# Shaping an antibody against a DUF7674 protein

The target is a DUF7674 domain-containing protein from an Alphaproteobacteria bacterium. Its site is a mostly helical surface, with a few loop residues, that mixes charged, polar and hydrophobic side chains. The binder is an antibody Fv.

Target sequence: MIDREYFISTILSEFPEFLEFWQEHLRYWDGEVRTVGIDVSAFSSFVISEISNMSKEKRQCVFALVEKSLNYGTEDIKAAVATQFLENLLNAESAKKIKAEDFIDFLQPESRKYCEAWDNFTGIKNN

Starting design: VH: QVQLVQSGAELKKPGASVKLSCKASGYTFTNARDSWVKQATGQGLEWIGEIFPLVGYTYYNEKFKGRATLTADKSTSTAYMELRSLRSEDSAVYFCARNRFQEGFYIWGTGTTVTVSS VL: DIQMTQSPSSLSASVGDRVTITCKASDHILHDYAWYQQKPGQAPRLLISGDGSLATGVPSRFSGSGTGKDYTLTISSLQPEDFATYYCQQNFIYPFTFGGGTKVEIK

Predicted structure:
């Protein structure tokens, strides 16, 4: 099972630039309970801010980890990746903070299913 | 270019412990994942565990959990594997390998031969 | 645990032959796999990872393919330096596991 520790440590290993963002996130929440969703949301915010500048290889890495986590995560990781990463990404695209072209071709099967189901549920058409 | 330089051969008696080292040279160590792999003479490869040195998190093959301990020293760019309560079937070459998500073990150490004999 | 069943366990071939080695995963590994070459007395060397990407410095006669659970390493024209043992590996979920190996010998 992929837990929060595996998810965050893999990101830190593959994205050195996330380290300072992560340390600021920990300082902000110091002394408070952080849910898995809070921690995954820190990563989705980082991706939204950086995705237009990410290489193809880095973007593939993001969505491969997301897909692996949807398939083999603990229940809280599965929920957080769906609601605090994929939904955040779709909302950012609807708000024109990012473009569909930045991520749509990198969605793997389970991620794509979730995004399609979310569009049907909200009635917002994404490409 | 990053190289993984492993410590020298070890000769041990049953019941002893051994601590193997794997030093990364030519590059910073902290953004890596390091796996350890066992290969007994004439046998295949068996994954022991993996460490994320930046955060110190470790993951083990259940077969080795309780006997193997992975650690890292960021100041010397060195990963360690300690194997306790040695038996003759622990005689093997032990490799460290640098792992990258979706890429596999793209850099391997030279291996350390451990011989356990009475 | 995901088992990697590799076949054949050994084969004999001549220089210039096309060689095919197969590996079957016991569960889907979503292309998170690798092939390694190992010569006697040496560490393994990464040949192929992901969807068949060649590692740096690996000759183009090596190719990898596969989907779902079934993966193949092909050497299109065997060279003298290719006589070695080959291992498949899933790098998808802990514990990482290797195939049993295929020893390629000169005929």
């Amino acid at each position: 099972m992929i837990d929060r520790e595996y998810f965050i440590s893999t990101i830190l290993s593959e994205f050195p630039e996330f380290l300072e963002f992560w340390q600021e996130h920990l300082r902000y929440w110091d002394g408070e309970v952080r849910t898995v969703g809070i921690d995954v949301s820190a990563f989705s915010s980082f991706v939204i801010s950086e995705i237009s500048n990410m290489s193809k290889e880095k973007r593939q890495c993001v969505f491969a980890l997301v897909e692996k986590s949807l398939n083999y995560g603990t229940e809280d990781i599965k929920a957080a990746v769906a609601t605090q990463f994929l939904e955040n990404l779709l909302n950012a695209e609807s708000a024109k903070k990012i473009k569909a072209e930045d991520f749509i071709d990198f969605l793997q099967p389970e991620s794509r299913k979730y995004c399609e189901a979310w569009d049907n549920f909200t009635g917002i058409k994404n490409n | 270019q990053v190289q993984l330089v492993q410590s020298g051969a070890e000769l041990k008696k049953p019941g002893a412990s051994v601590k193997l080292s794997c030093k990364a040279s030519g590059y910073t160590f902290t953004n890596a994942r390091d796996s350890w792999v066992k290969q007994a003479t004439g046998q295949g490869l068996e994954w022991i565990g993996e460490i994320f040195p930046l955060v110190g998190y470790t993951y083990y093959n259940e077969k080795f959990k309780g006997r193997a301990t992975l650690t890292a020293d960021k100041s010397t760019s060195t990963a360690y594997m300690e194997l306790r309560s040695l038996r003759s079937e622990d005689s093997a070459v032990y490799f460290c390998a640098r792992n990258r998500f979706q890429e596999g073990f793209y850099i391997w150490g030279t291996g350390t031969t451990v011989t356990v004999s009475s | 645990d995901i088992q990697m069943t590799q076949s054949p366990s050994s084969l004999s071939a001549s220089v210039g032959d096309r060689v095919t080695i197969t590996c079957k995963a016991s569960d889907h590994i979503l292309h998170d796999y690798a092939w390694y070459q190992q010569k006697p007395g040496q560490a393994p060397r990464l040949l192929i990872s992901g969807d068949g990407s060649l590692a740096t410095g690996v000759p183009s006669r090596f190719s990898g393919s596969g989907t779902g659970k079934d993966y193949t390493l092909t050497i299109s024209s065997l060279q003298p330096e290719d006589f070695a043992t080959y291992y498949c590996q899933q790098n998808f979920i802990y514990p990482f596991t290797f195939g049993g190996g295929t020893k390629v010998e000169i005929k």

The structures and outcomes described here are computer predictions, not measurements. Residues are numbered sequentially along each chain, rather than by an antibody convention. Each step alters the current lead, meaning the best design so far.

## The heavy-chain loops and their light-chain neighbours

Step 1 makes heavy-chain F52L in CDR-H2, where the phenylalanine rests against target S9. Predicted affinity falls sharply, and the starting design remains the current lead. The variant cannot be placed reliably on the target, so its contacts are unknown. Leucine is still hydrophobic, which suggests that the ring's size or flat face matters.

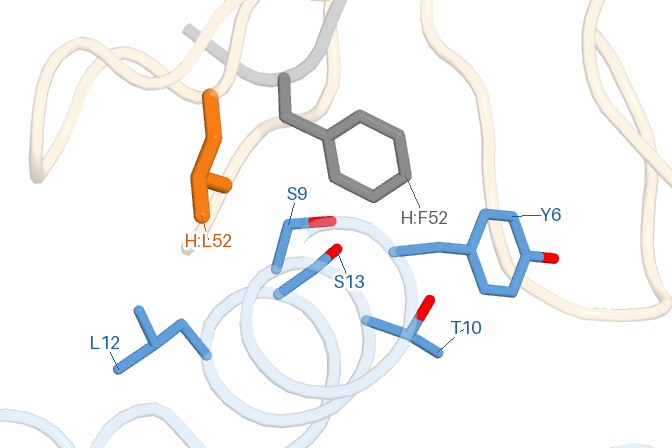
Heavy-chain F52L near target S9, L12 and S13, with the old side chain in gray, the new one in orange and target residues in blue. Each close-up shows one of several predicted models, with close polar atoms joined by dashes; only those that persist from model to model count as bonds in the text.

Step 2 combines heavy-chain F101L/light-chain F92G. Heavy-chain F101, in CDR-H3, lies against target T10, E14, C61, A64, L65 and K68, and its backbone hydrogen-bonds to E14. Light-chain F92, in CDR-L3, touches target K68 and Y72, with a backbone hydrogen bond to K68. The variant is expected to be a much weaker binder and is dropped. No dependable arrangement of the complex emerges. Both substitutions remove aromatic surface, but their effects cannot be separated.

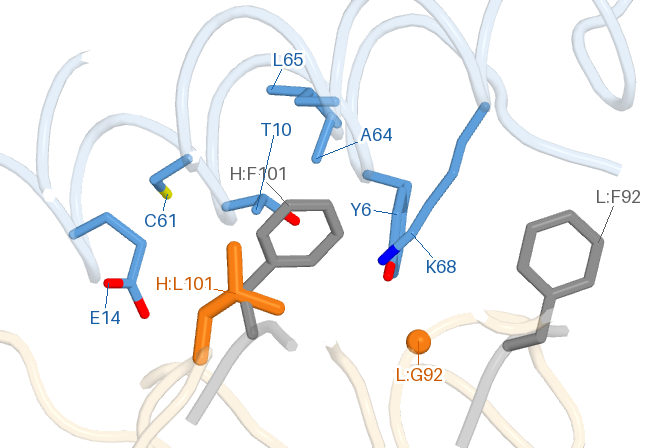
Heavy-chain F101L/light-chain F92G, with target T10, E14, C61, A64, L65 and K68.

Step 3 changes the same heavy-chain ring alone, with F101N, in the patch around target A64 and L65. This is expected to reduce affinity greatly and is not kept. The binding geometry becomes uncertain. A small polar amide is probably a poor partner for this largely nonpolar patch.

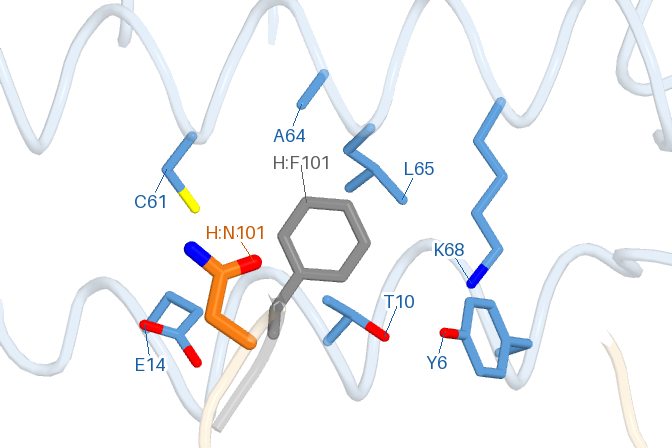
Heavy-chain F101N laid onto the earlier design's pose, among target T10, E14, A64 and L65.

Step 4 makes heavy-chain R100Y, replacing an arginine that forms a salt bridge with target E14. Predicted affinity falls steeply, so the arginine stays. The variant has no trustworthy position on the target. Tyrosine can form hydrogen bonds but carries no positive charge, making the missing ion pair a likely cause.

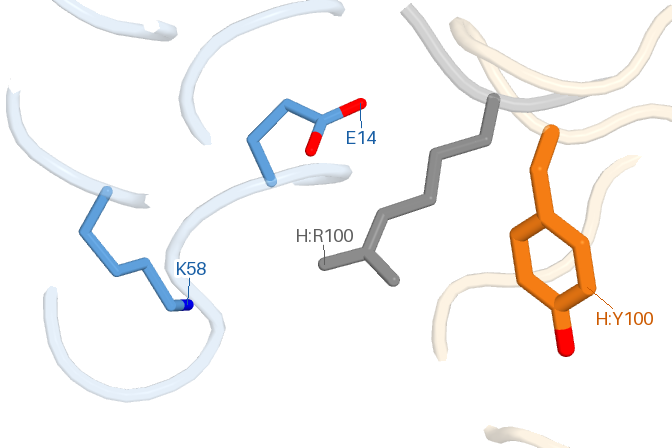
Heavy-chain R100Y beside target E14 and K58.

Step 5 makes heavy-chain L54F, at a CDR-H2 leucine that touches target L19. Predicted affinity is essentially unchanged, and the current lead keeps its leucine. The phenylalanine reaches target L12 as well as L19. This spot seems to accept either hydrophobic side chain, and an added contact need not bring a benefit.

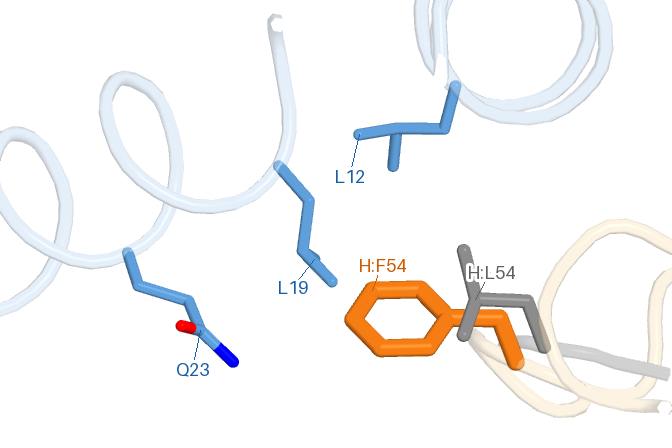
Heavy-chain L54F with target L12, L19 and Q23.

Step 6 combines heavy-chain F52K/light-chain F92Q, replacing the ring on target S9 and the ring on target K68 and Y72. The pair is expected to reduce affinity severely and is discarded. Its contacts cannot be assigned with confidence. Charged or polar side chains may substitute poorly for these rings, though neither change is tested alone.

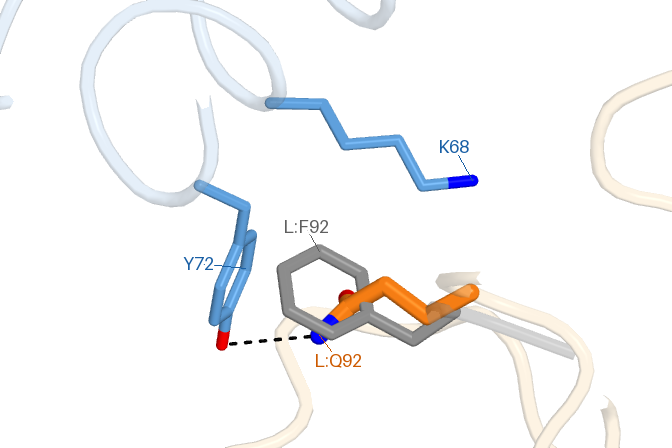
Light-chain F92Q beside target K68 and Y72.

Step 7 combines heavy-chain R100Y/light-chain I93V. The arginine pairs with target E14, while the isoleucine leans on target Y72. A far weaker binder is expected, and the current lead stands. The complex again lacks a reliable structure. R100Y alone does similar harm, so little can be learned about the valine.

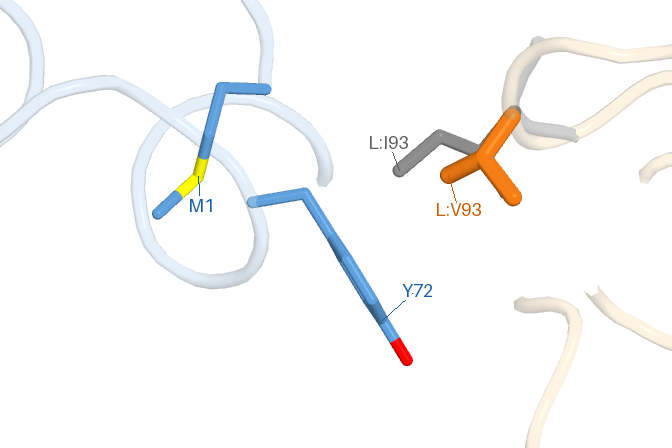
Light-chain I93V laid onto the earlier design's pose, near target M1 and Y72.

Step 8 makes heavy-chain R100L, again replacing the partner of target E14. Predicted affinity falls, though less steeply than with tyrosine, and leucine is not adopted. No clear binding mode is available to explain that difference. Both replacements are uncharged, which supports the inference that the salt bridge matters.

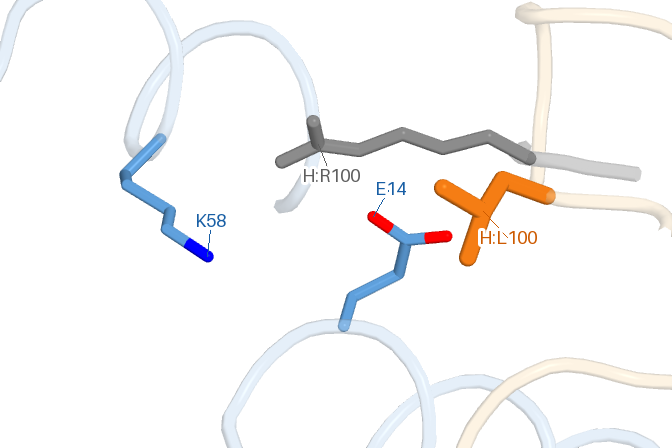
Heavy-chain R100L with target E14 and K58.

Step 9 makes heavy-chain F101I, where the ring spans the target helices bearing T10 and L65. The result is expected to be a much weaker binder and is set aside. Its placement is unresolved. Hydrophobicity alone appears insufficient, perhaps because the shorter, branched isoleucine cannot cover the same surface.

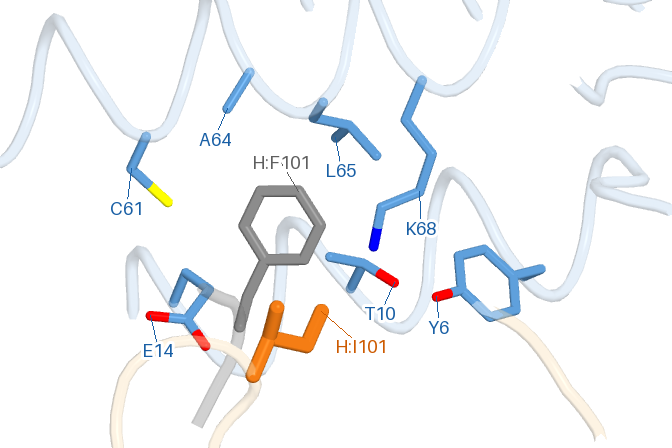
Heavy-chain F101I among target T10, C61, A64, L65 and K68.

Step 10 makes heavy-chain F101S at the same contact between target helices. Predicted affinity falls a long way, and phenylalanine is retained. This variant also finds no convincing fit. Asparagine, isoleucine and serine differ in polarity but are all smaller and nonaromatic, pointing to a need for the ring's bulk and shape.

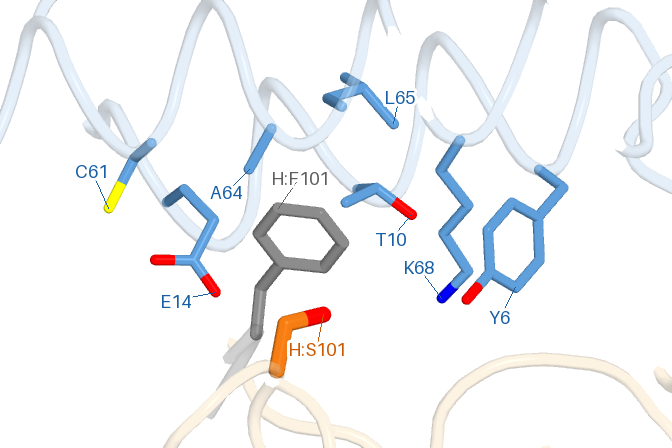
Heavy-chain F101S among target T10, E14, C61 and L65.

Step 11 combines heavy-chain R100Y/light-chain Y94I, replacing the arginine paired with target E14 and a tyrosine lying against target Y6. Together they are expected to reduce affinity greatly, and neither is carried forward. The new contacts are uncertain. Since R100Y could account for the loss, the importance of light-chain Y94 remains open.

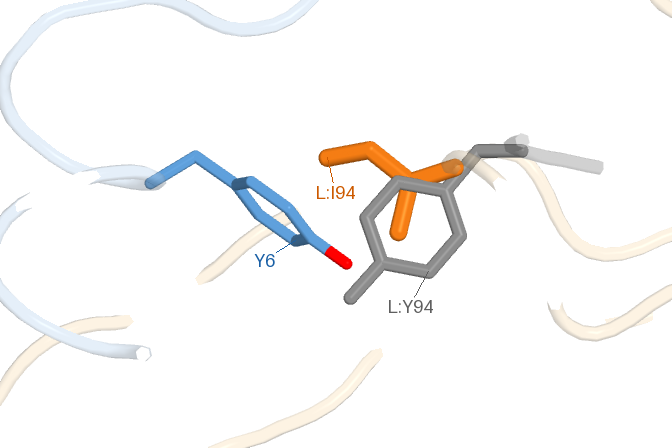
Light-chain Y94I beside target Y6.

## CDR-L3 at target K68 and Y72

Step 12 makes light-chain F92M. The phenylalanine contacts target K68 and Y72, and its backbone hydrogen-bonds to K68. Predicted affinity rises, and this variant becomes the current lead. Methionine keeps the hydrogen bond and the Y72 contact, although the packing against K68 drops away. Its flexible, nonpolar side chain may settle beside the target tyrosine more easily than a rigid ring does.

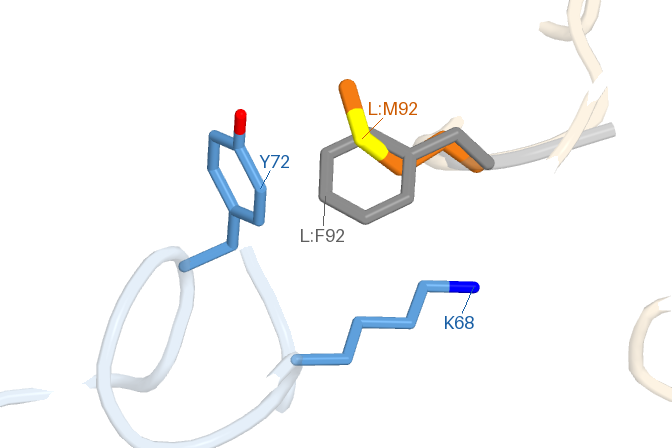
Light-chain F92M with target K68 and Y72.

Step 13 makes light-chain M92Y, replacing the methionine that now touches target Y72. This is expected to be a weaker binder, so methionine stays. Tyrosine makes the same contacts as the original phenylalanine, while elsewhere heavy-chain L54 loses a contact with target L12. Both rings fare worse than methionine, consistent with a preference for flexibility, though the local contacts alone do not explain it.

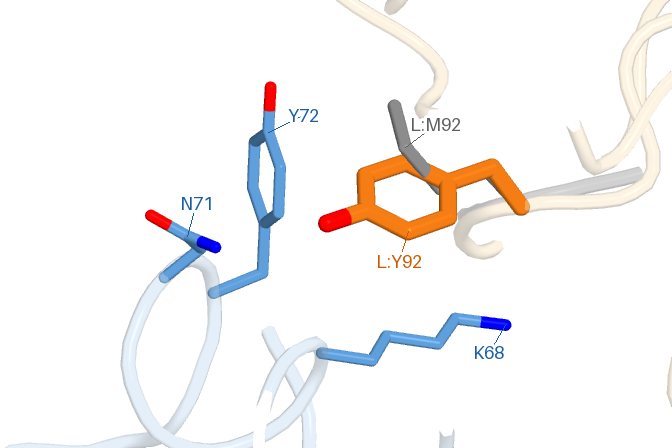
Light-chain M92Y near target K68, N71 and Y72.

## CDR-H1 and CDR-H2 along the first target helix

Step 14 makes heavy-chain V55N, at a valine that only grazes target S9 and L12. The substitution is expected to enhance affinity and joins the current lead. Asparagine forms a hydrogen bond with target S9. The gain probably comes from exchanging a marginal nonpolar contact for a polar partner suited to serine.

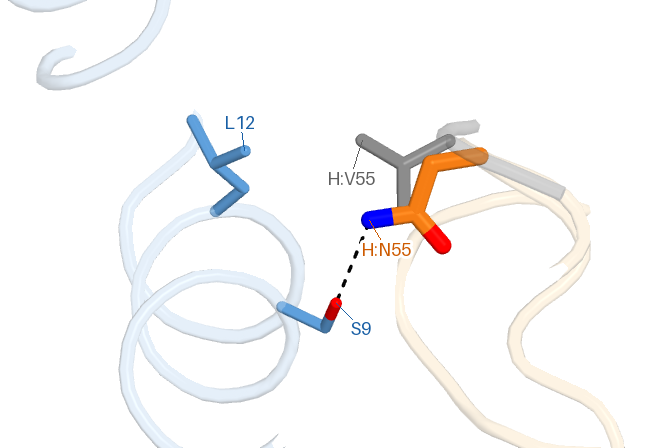
Heavy-chain V55N beside target S9 and L12.

Step 15 makes heavy-chain R33G/Y59N. In the current lead, the arginine hydrogen-bonds to target Y6 and T10, and the tyrosine to target D3 and the backbone of Y6. Both also lie against Y6. Predicted affinity holds about level, and the pair is not adopted. Neither new residue keeps a persistent target contact, but heavy-chain Y57 gains packing against target Y6 and S9. That may compensate, or the two substitutions may have opposing effects.

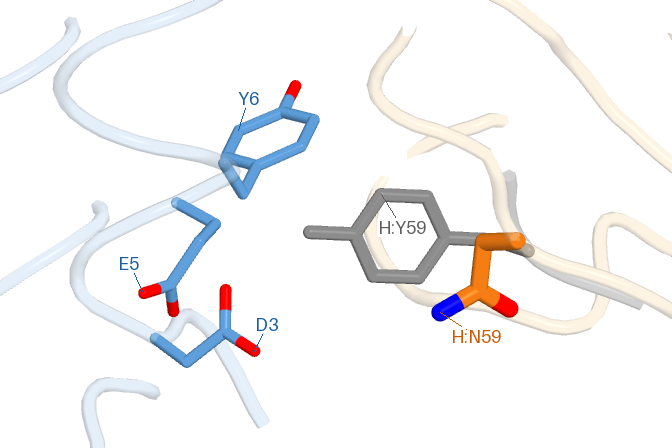
Heavy-chain Y59N with target D3, E5 and Y6.

Step 16 makes heavy-chain R33W, changing only the arginine bonded to target Y6 and T10. A stronger binder is expected, and it becomes the current lead. Tryptophan rests against target S9. Nearby, heavy-chain F52 trades contact with target Y6 for L12 and S13, and the backbone of heavy-chain N31 regains a hydrogen bond to S13. The broad ring may seat these loops better on the helix. As in step 15, the arginine's hydrogen bonds appear dispensable.

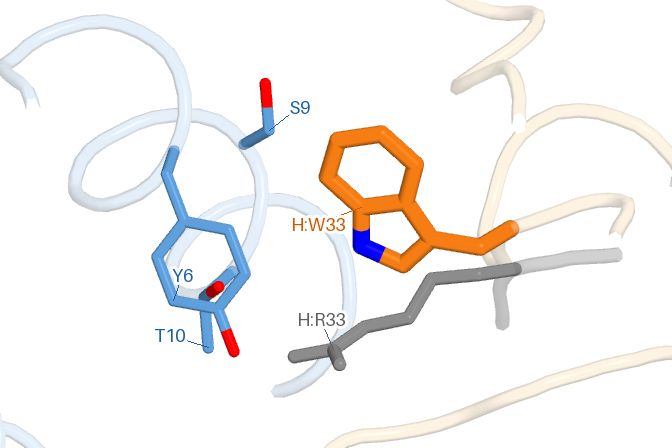
Heavy-chain R33W near target Y6, S9 and T10.

## The CDR3 loops at target A64 and the amino terminus

Step 17 combines heavy-chain Q102L/light-chain I93N. The glutamine only brushes target C61 and A64, and the isoleucine touches target Y72. Predicted affinity rises, and both substitutions are kept. Leucine packs against target A64, while asparagine preserves the Y72 contact and hydrogen-bonds to the backbone of target M1.

Neighbouring contacts shift too. Heavy-chain R100 adds packing against target E14, light-chain I2 takes over from light-chain L30 against target Y72, and the backbone hydrogen bond to target K68 passes from light-chain M92 to N91. Better nonpolar packing and the new hydrogen bond are both plausible contributors, but neither substitution can be credited alone.

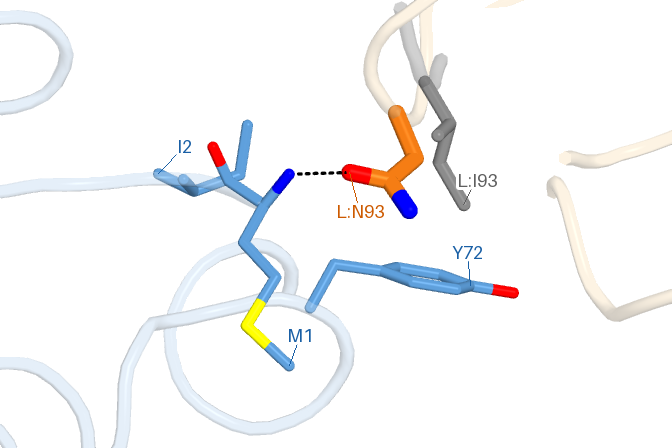
Light-chain I93N with target M1, I2 and Y72.

## The whole interface

The best design carries heavy-chain R33W/V55N/Q102L and light-chain F92M/I93N. It is expected to be a much stronger binder than the starting design, and its interface is modelled with confidence.

Final design: VH: QVQLVQSGAELKKPGASVKLSCKASGYTFTNAWDSWVKQATGQGLEWIGEIFPLNGYTYYNEKFKGRATLTADKSTSTAYMELRSLRSEDSAVYFCARNRFLEGFYIWGTGTTVTVSS VL: DIQMTQSPSSLSASVGDRVTITCKASDHILHDYAWYQQKPGQAPRLLISGDGSLATGVPSRFSGSGTGKDYTLTISSLQPEDFATYYCQQNMNYPFTFGGGTKVEIK

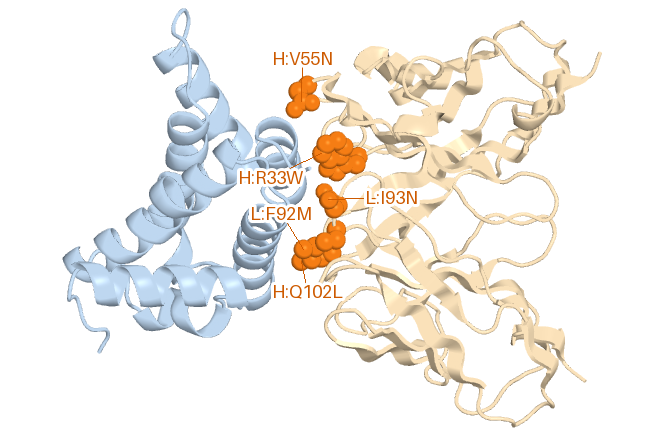
The final complex, with the target in pale blue, the binder in pale orange and side chains that differ from the start as orange spheres.

The predictions favor three heavy-chain anchors: phenylalanine at 101 against the patch around target A64 and L65, positively charged arginine at 100 opposite target E14, and phenylalanine at 52 over target S9, L12 and S13. They disfavor smaller, nonaromatic replacements for either ring, even hydrophobic ones, and uncharged replacements for the arginine.

Around these anchors, the predictions favor a broad tryptophan at heavy-chain 33 and a hydrogen-bonding asparagine at heavy-chain 55, both meeting target S9. Beside target Y72, light-chain 92 does better with flexible methionine than with phenylalanine or tyrosine. Nonpolar leucine at heavy-chain 102 and polar asparagine at light-chain 93 are favored as a pair, while heavy-chain 54 accepts leucine or phenylalanine about equally.